Fitting a minibinder to a polyketide cyclase

The surface that this minibinder covers on its target, a polyketide cyclase from Amycolatopsis, is mostly helical. It runs from a hydrophobic patch of phenylalanine and leucine side chains, past a threonine, a proline and a serine, to a basic patch of lysine and arginines, with neighboring loops forming a rim.

The target sequence is: MKQVQSRVVTPKPIDEVYAYLADFTNQPEWRFDVVSCSLASGEGGAPGAKYHQRVKPRGKEIDSEVELTRADKPAEVAFRTLDPGPVTVSGAWHLKSTGTGTEVICDVVIETHGFLRLLEFTMGPSLRKISDRYERDLSARLNP

The starting binder, 63 residues long, is: NKFKKEFEEFKEIFTELLEAEENGDLKEYFFGGDELDEEDIEEIEENIAIIYPIYKAFYKILN

Here is the predicted structure of the unmutated complex.
């Protein structure tokens, strides 16, 4: 199991930040690897909502399905991947109002099963760099 | 069986990773690889070296 955490601070009010993050159709605006994201089923921004994403992590587009598992407005949005196979990605944004804006903590957990757990050791540097880039790009989006 | 099927999935991915390492293509192999520096690549190579004898042992047992 691999865990990655990132942190973004913005002067934007917490309700605005929450609305932006909870709407996964916004993800192409800041995630460099997401080509498109659309609501596939359920109510957007609510628990059980499922999004279909076209992602391009290494030059080829692939399909990914993501479900919102918790949406505790304005403090938390949680999600998990529904893609087939032995790897599950889950995570959450945790938002806290500050005196001057909003603090966003993103926790991501990558779980693998069976023999693929050995490959988790090789993913560390890549996951750290991806997380750092997401952090930079989300920060840029929330601090224009 | 399930155990052998899981090993075959691992074997497919790990051999692709080994080929990428041998060809100097680790940056192209990993998601976000253009962000990886030389120190990152060395860490990945060290981790592959740790996994390799475990892979060989299971390959011998299951094949």
């Amino acid at each position: 199991m691999k865990q990655v955490q990132s942190r973004v601070v913005t002067p934007k009010p917490i309700d605005e930040v929450y609305a932006y993050l909870a709407d996964f159709t916004n993800q192409p605006e800041w995630r460099f690897d997401v080509v498109s994201c659309s609501l596939a089923s359920g109510e957007g921004g609510a628990p059980g909502a499922k999004y279909h994403q076209r992602v391009k992590p290494r030059g080829k587009e692939i399909d990914s399905e993501v479900e919102l598992t918790r949406a505790d407005k304005p403090a938390e949005v949680a999600f998990r991947t529904l893609d087939p196979g032995p790897v599950t990605v889950s995570g959450a944004w945790h938002l806290k109002s500050t005196g001057t804006g909003t603090e966003v903590i993103c926790d991501v957990v990558i779980e693998t099963h069976g023999f693929l757990r050995l490959l988790e050791f090789t993913m560390g540097p890549s996951l750290r760099k991806i997380s750092d880039r997401y952090e930079r790009d989300l920060s840029a989006r929330l601090n224009p | 069986n399930k155990f052998k099927k899981e090993f075959e999935e691992f074997k497919e991915i790990f051999t692709e990773l080994l080929e990428a390492e041998e060809n100097g293509d680790l940056k192209e192999y990993f998601f976000g690889g253009d962000e990886l520096d030389e120190e990152d690549i060395e860490e990945i190579e060290e981790n592959i070296a740790i996994i390799y004898p475990i892979y060989k042992a299971f390959y011998k047992i299951l094949n």

The binder's first and third helices cover the hydrophobic patch, target Phe115 to Phe121. The loop after its second helix lies across target Pro125 and Ser126, while acidic side chains from that loop and the third helix reach target Arg128, Lys129, Arg133 and Arg136.

Each candidate is made from the best design so far, called the template, and is compared with it. The structures and binding effects, however plausible, are computed predictions and not measurements.

The first substitution, Y29F, leaves the design a stronger predicted binder. Binder Tyr29, in the second helix, hydrogen bonds to target Arg58 through its backbone, so phenylalanine keeps the bond despite lacking the hydroxyl. This unchanged contact does not explain the gain. The candidate becomes the template.

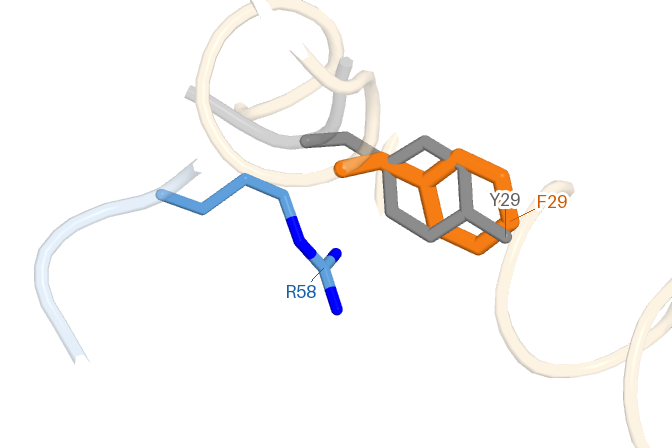
Y29F is shown beside target Arg58, with the old side chain gray, the new one orange and the target's residue blue. Dashes in these pictures mark polar contacts in a single prediction; the text goes by what most predictions agree on, which may be fewer bonds.

With L17Y, F29K and E35D in place, the binder is predicted to fall far short of the template. In the template, binder Leu17 rests on target Thr122, binder Phe29 bonds to target Arg58, and binder Glu35 forms salt bridges with target Arg133 and Arg136. The candidate has no reliable bound structure, so we cannot tell which change does the damage, and all are dropped.

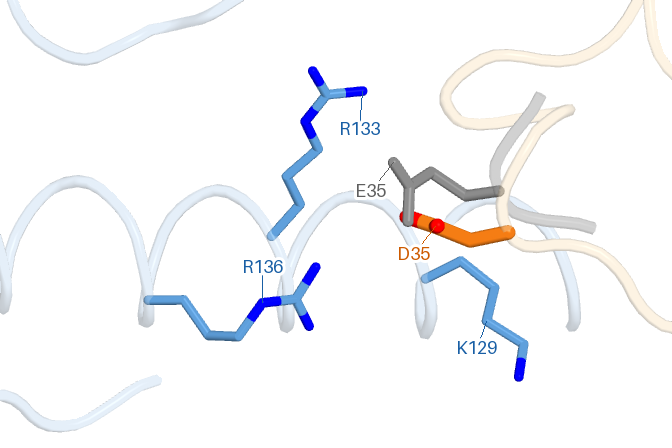
E35D is shown with target Lys129, Arg133 and Arg136.

In the presence of L17A, F30P and E43R, modelled binding appears greatly diminished. Binder Leu17 and Phe30 ordinarily share target Thr122, and binder Glu43 lies against target Pro125. The new binder cannot be placed with confidence. Lost hydrophobic cover, a constrained loop and a positive charge near the basic patch are all possible causes. The template stands.

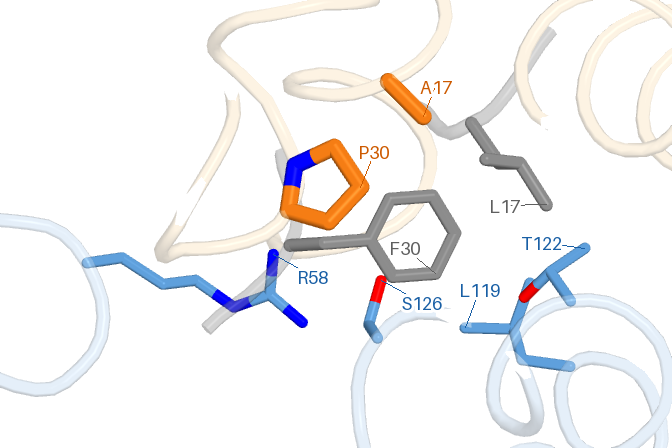
F30P and L17A are shown with target Arg58, Leu119, Thr122 and Ser126.

Under I51R, the predicted affinity moves downward. Binder Ile51, in the third helix, touches target Leu118 and Phe121, whereas arginine keeps only Phe121. Binder Ile48 and Tyr55 pick up contacts on this patch, but binder Leu17 and Asn47 leave target Thr122, and Asn47 loses its hydrogen bond. A long, charged side chain probably suits this greasy surface poorly and shifts the helix. Ile51 is retained.

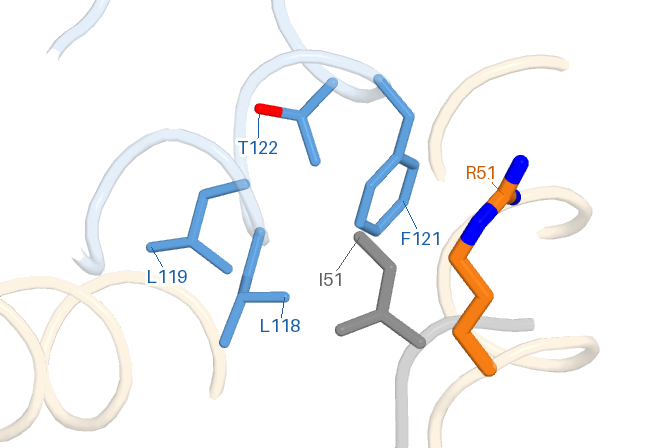
I51R is shown with target Leu118, Leu119, Phe121 and Thr122.

Under N47A, computed binding to the target is better. Binder Asn47, in the third helix, hydrogen bonds to the backbone of target Phe121 and nestles against that residue and Thr122. Alanine gives up the bond but keeps the packing. A buried amide must shed water, and this hydrogen bond may not repay that cost; alanine also favors a helix. Ala47 joins Phe29 in the template.

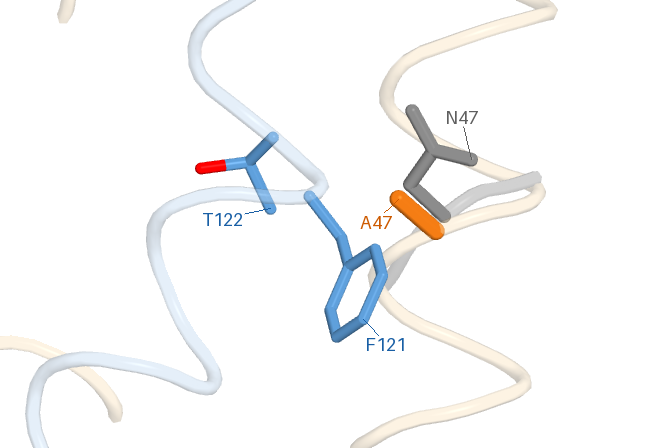
N47A is shown with target Phe121 and Thr122.

F31P leaves the design about as good a binder in the prediction. Binder Phe31, in the loop, contacts target Phe32, Asp33, Pro57 and Ile130. Proline exchanges the first two for target Arg58 and keeps the backbone hydrogen bond to target Ser126. Nearby, binder Asp34 replaces Glu35 as the partner of target Arg133, and binder Asp37 loses its salt bridge to target Lys129. The aromatic ring seems dispensable, but without a gain the template stays.

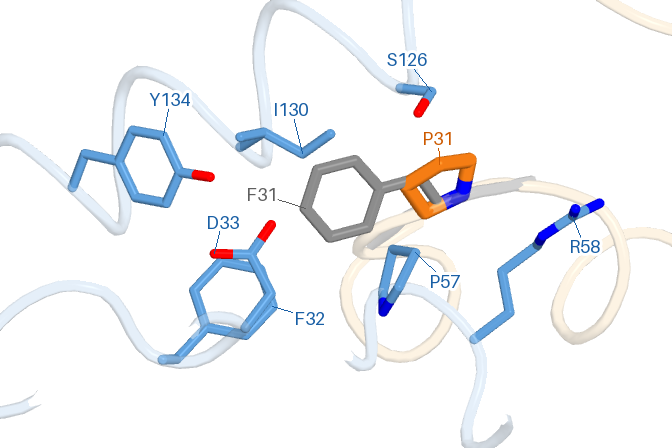
F31P is shown with target residues including Phe32, Asp33, Pro57, Arg58, Ser126 and Ile130.

With E6Y, E43D and A47F in place, the binder is expected to underperform the template by a wide margin. Binder Glu6 only grazes the target around Phe115, binder Glu43 pairs with target Arg128, and binder Ala47 fits against target Phe121 and Thr122. No dependable complex emerges for the candidate, which is discarded. A phenyl ring may crowd the space that suits alanine, though that substitution is not tested alone.

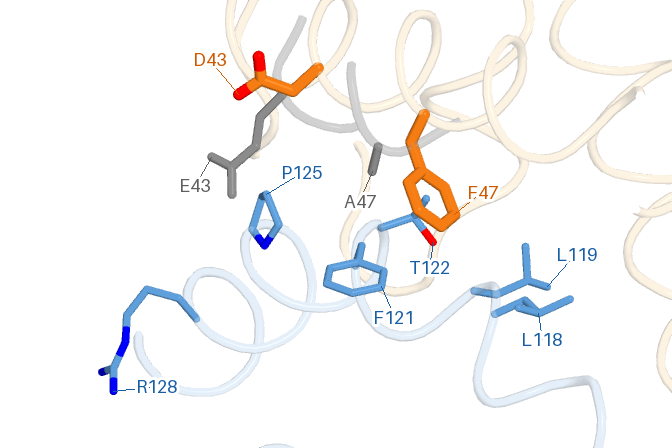
A47F and E43D are shown with target Leu118, Leu119, Phe121, Thr122, Pro125 and Arg128.

In the presence of I13F, predicted binding appears diminished. Binder Ile13, in the first helix, touches target Leu119. Phenylalanine reaches target Leu116 as well, and binder Ile51 gains contact with target Phe121. These additions do not explain the loss, and they show that more contact need not mean a better fit. The template keeps Ile13.

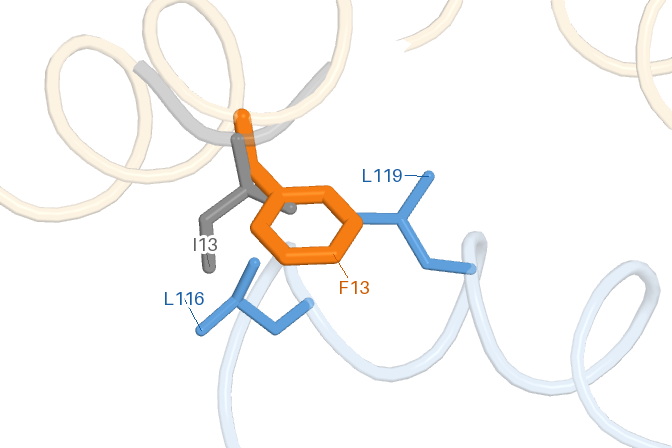
I13F is shown with target Leu116 and Leu119.

Under N1S, F31P and E35D, the computed affinity hardly moves. Binder position 1 has no lasting target contact in either form, and binder Pro31 again meets target Pro57, Arg58 and Ile130. The shorter binder Asp35 still leans on target Lys129 but loses the backbone hydrogen bond to it and the salt bridges to target Arg133 and Arg136. Binder Asp37 also releases Lys129. These loop charge pairs may contribute little, perhaps because water competes for them. The template is unchanged.

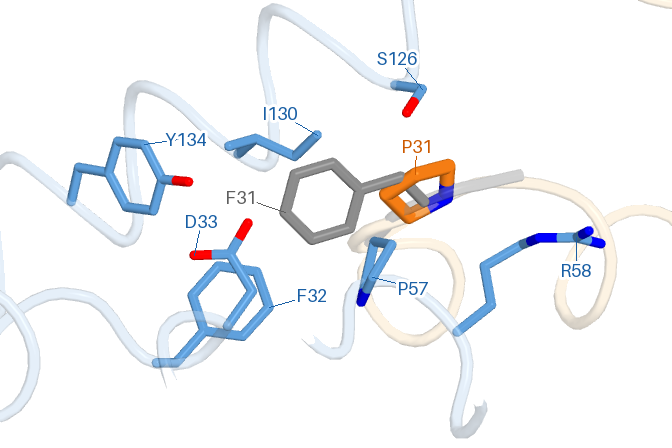
F31P is shown amid target residues including Pro57, Arg58, Ser126 and Ile130.

Under E43D alone, modelled binding is worse. Binder Glu43, in the third helix, lies over target Pro125 and forms a salt bridge with target Arg128. Aspartate, one methylene shorter, loses the bridge and scarcely reaches the proline, and binder Asp40 also parts from Arg128. A new contact between binder Ile13 and target Leu116 does not make up for this. Since the charge is conserved, reach is probably what matters, and Glu43 stays.

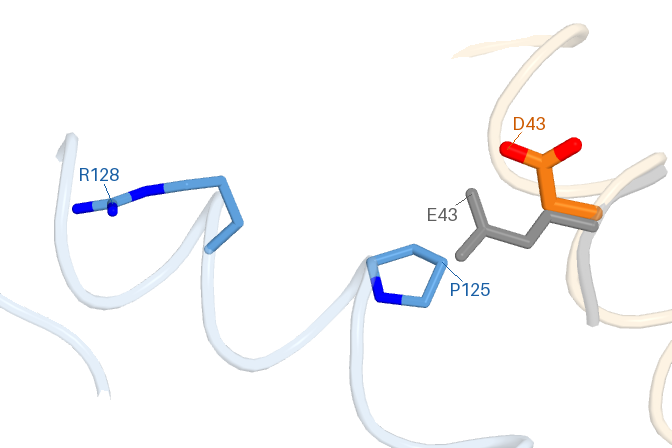
E43D is shown with target Pro125 and Arg128.

F30Y, E35G and D40W leave the design a much weaker predicted binder. Binder Tyr30 only skims target Thr122 and Ser126, where phenylalanine sits snugly. Glycine and tryptophan remove the salt bridges that binder Glu35 and Asp40 make with the basic patch, although Trp40 still touches target Pro125. The backbone bond to target Ser126 passes from binder Phe31 to Gly35, and binder Leu36 leaves Pro125. The loop appears to be displaced, but no single substitution can be blamed, and none is kept.

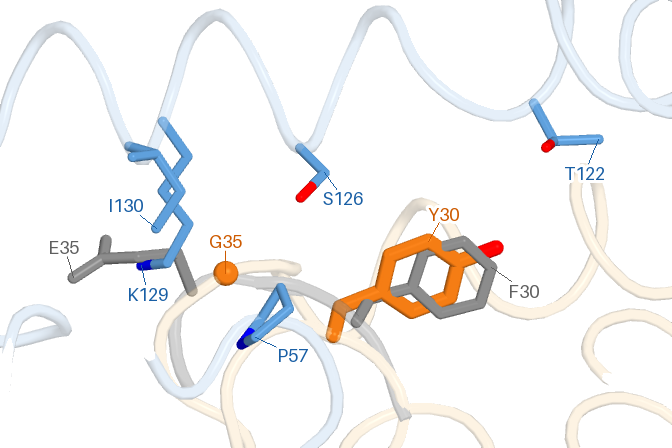
E35G and F30Y are shown with target Pro57, Thr122, Ser126, Lys129 and Ile130, with the old binder laid onto the new pose.

With L36E in place, the binder is predicted to underperform the template severely. Binder Leu36, in the loop, sits against target Pro125, and with glutamate there the binder finds no convincing position. An acid might look attractive so near the basic patch, but this site seems to need a nonpolar cover for the proline ring. Repulsion within an already acidic loop may add to the cost. The candidate is set aside.

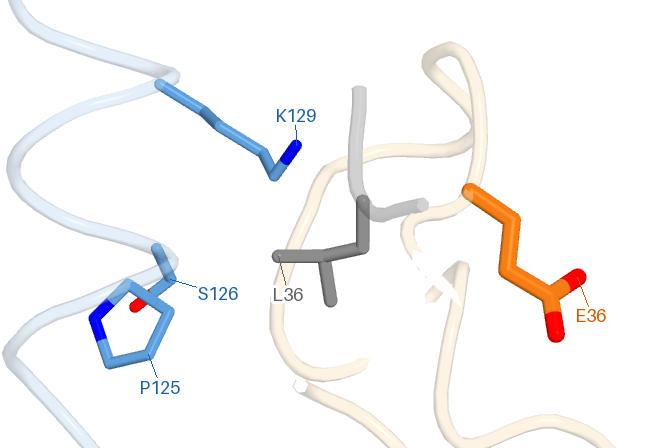
L36E is shown with target Pro125, Ser126 and Lys129.

In the presence of E21M, computed binding appears essentially unaffected. Neither glutamate nor methionine at this first-helix position makes a persistent target contact. The salt bridge from binder Asp40 to target Arg128 disappears at no evident cost, which suggests that the earlier E43D penalty comes mainly from position 43 itself. The template remains as it is.

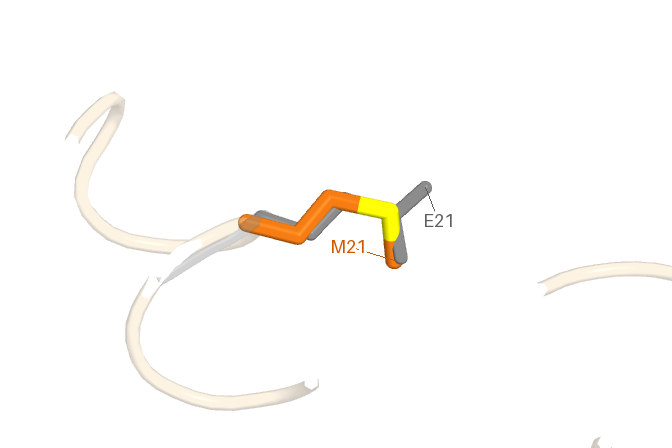
E21M is shown with no target residue close enough to draw.

Under E28M, D40Q and E43A, the expected affinity moves sharply downward. Binder Glu28, in the second helix, merely brushes target Arg58, but binder Asp40 and Glu43 both touch target Pro125 and between them engage target Arg128 and Lys129. The new contacts are too uncertain to read. Neutralizing both third-helix acids is a likely cause, although the substitutions are not separated. None is carried forward.

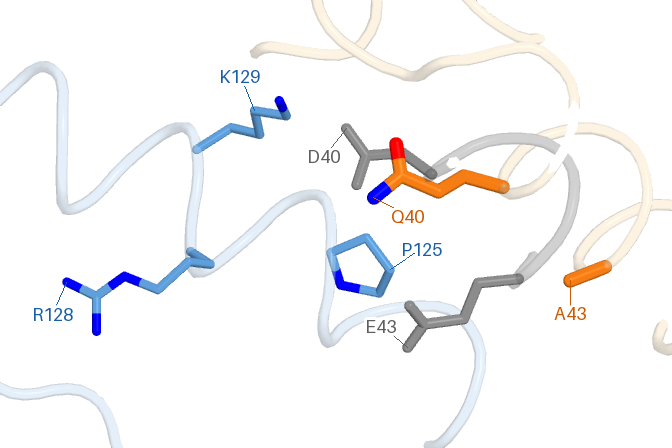
D40Q and E43A are shown with target Pro125, Arg128 and Lys129.

Under E9Q, F30R and E35D, predicted binding is far worse. Binder Gln9 gains a contact with target Pro86, but binder Arg30 loses the phenylalanine's packing on target Thr122 and Ser126, and binder Asp35 has no salt bridges and hardly reaches target Lys129. Binder Phe31 shifts from target Phe32 and Asp33 toward Arg58 and loses its backbone bond to Ser126. Because E35D is tolerated in an earlier combination, suspicion falls on the arginine, which brings positive charge toward a basic surface. The template holds.

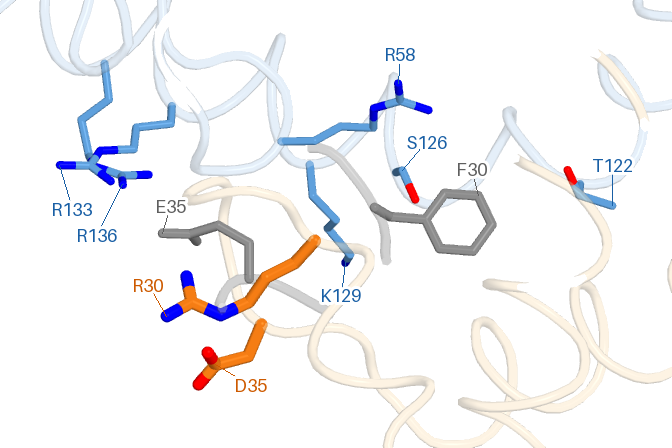
E35D and F30R are shown with target Arg58, Thr122, Ser126, Lys129, Arg133 and Arg136.

F30Y, F31P and L36F leave the design a stronger binder in the prediction. Binder Tyr30 keeps the packing on target Thr122 and Ser126 and adds a hydrogen bond to Thr122. Binder Pro31 retains every contact of Phe31 except target Asp33. Binder Phe36 covers target Pro125, as leucine does, and extends to Ser126 and Lys129. These gains apparently outweigh the lost salt bridges from binder Glu35 to target Arg133 and from binder Asp37 to target Lys129. The credit belongs to the set, and the earlier poor showing of a Tyr30 candidate suggests that its neighbors matter. All three substitutions enter the template.

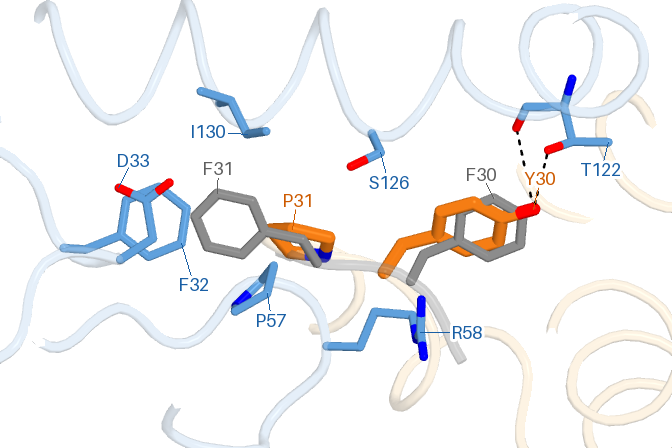
F31P and F30Y are shown with target Phe32, Asp33, Pro57, Arg58, Thr122, Ser126 and Ile130.

With F3M in place, the binder is predicted to roughly match the template. At binder position 3, early in the first helix, methionine rests on target Phe115 just as phenylalanine does. A flexible hydrophobic side chain seems to serve as well as a ring at this edge, and the template keeps Phe3.

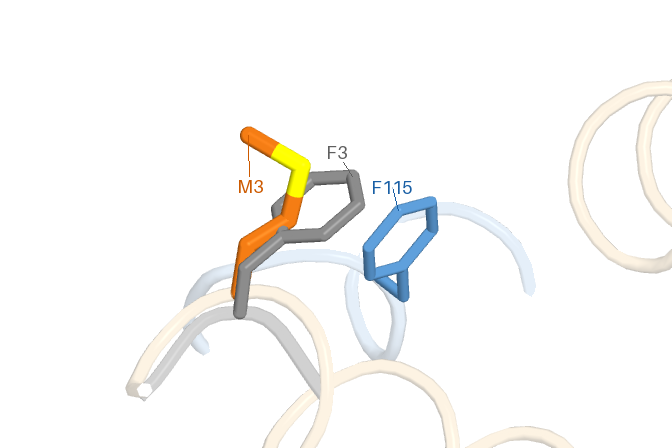
F3M is shown with target Phe115.

The best design overall carries Y29F, F30Y, F31P, L36F and N47A. It is predicted to bind far better than the starting binder, and its interface is modelled with confidence.

Its sequence is: NKFKKEFEEFKEIFTELLEAEENGDLKEFYPGGDEFDEEDIEEIEEAIAIIYPIYKAFYKILN

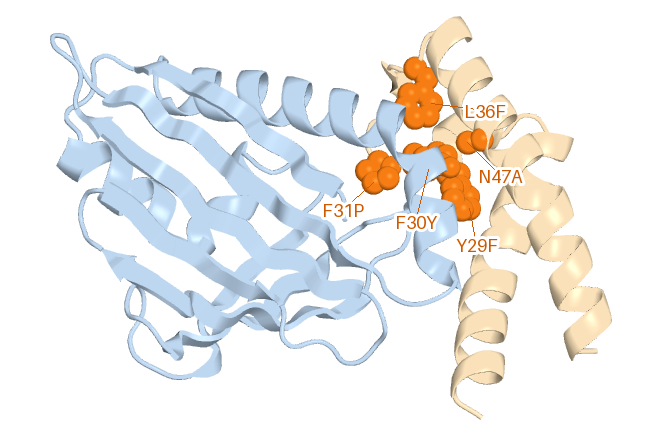
The whole final complex is shown with the target pale blue, the binder pale orange and the side chains that differ from the start as orange spheres.

On the target's hydrophobic patch, the predictions favor a nonpolar binder face: Phe3, Phe7, Phe10, Ile13 and Phe14 from the first helix, and Ala47, Ile51, Ile54 and Phe58 from the third. Methionine is acceptable at position 3, and alanine is preferred to asparagine at 47. Phenylalanine at 13, arginine at 51 and possibly bulk at 47 are best avoided.

Around target Thr122, Pro125 and Ser126, they favor a binder loop with an aromatic ring at 30, phenylalanine or proline at 31 with its backbone bonded to Ser126, and a large hydrophobic side chain at 36, where glutamate is very costly. Phenylalanine is preferred to tyrosine just before the loop, at 29.

At the basic patch, the predictions favor acids on the binder's third helix, with the full length of glutamate at 43 and probably aspartate at 40. The loop's salt bridges appear more negotiable, and some can be traded for closer packing. Every candidate that adds lysine or arginine to the binder's interface is predicted to bind worse, so new positive charge facing this surface deserves caution.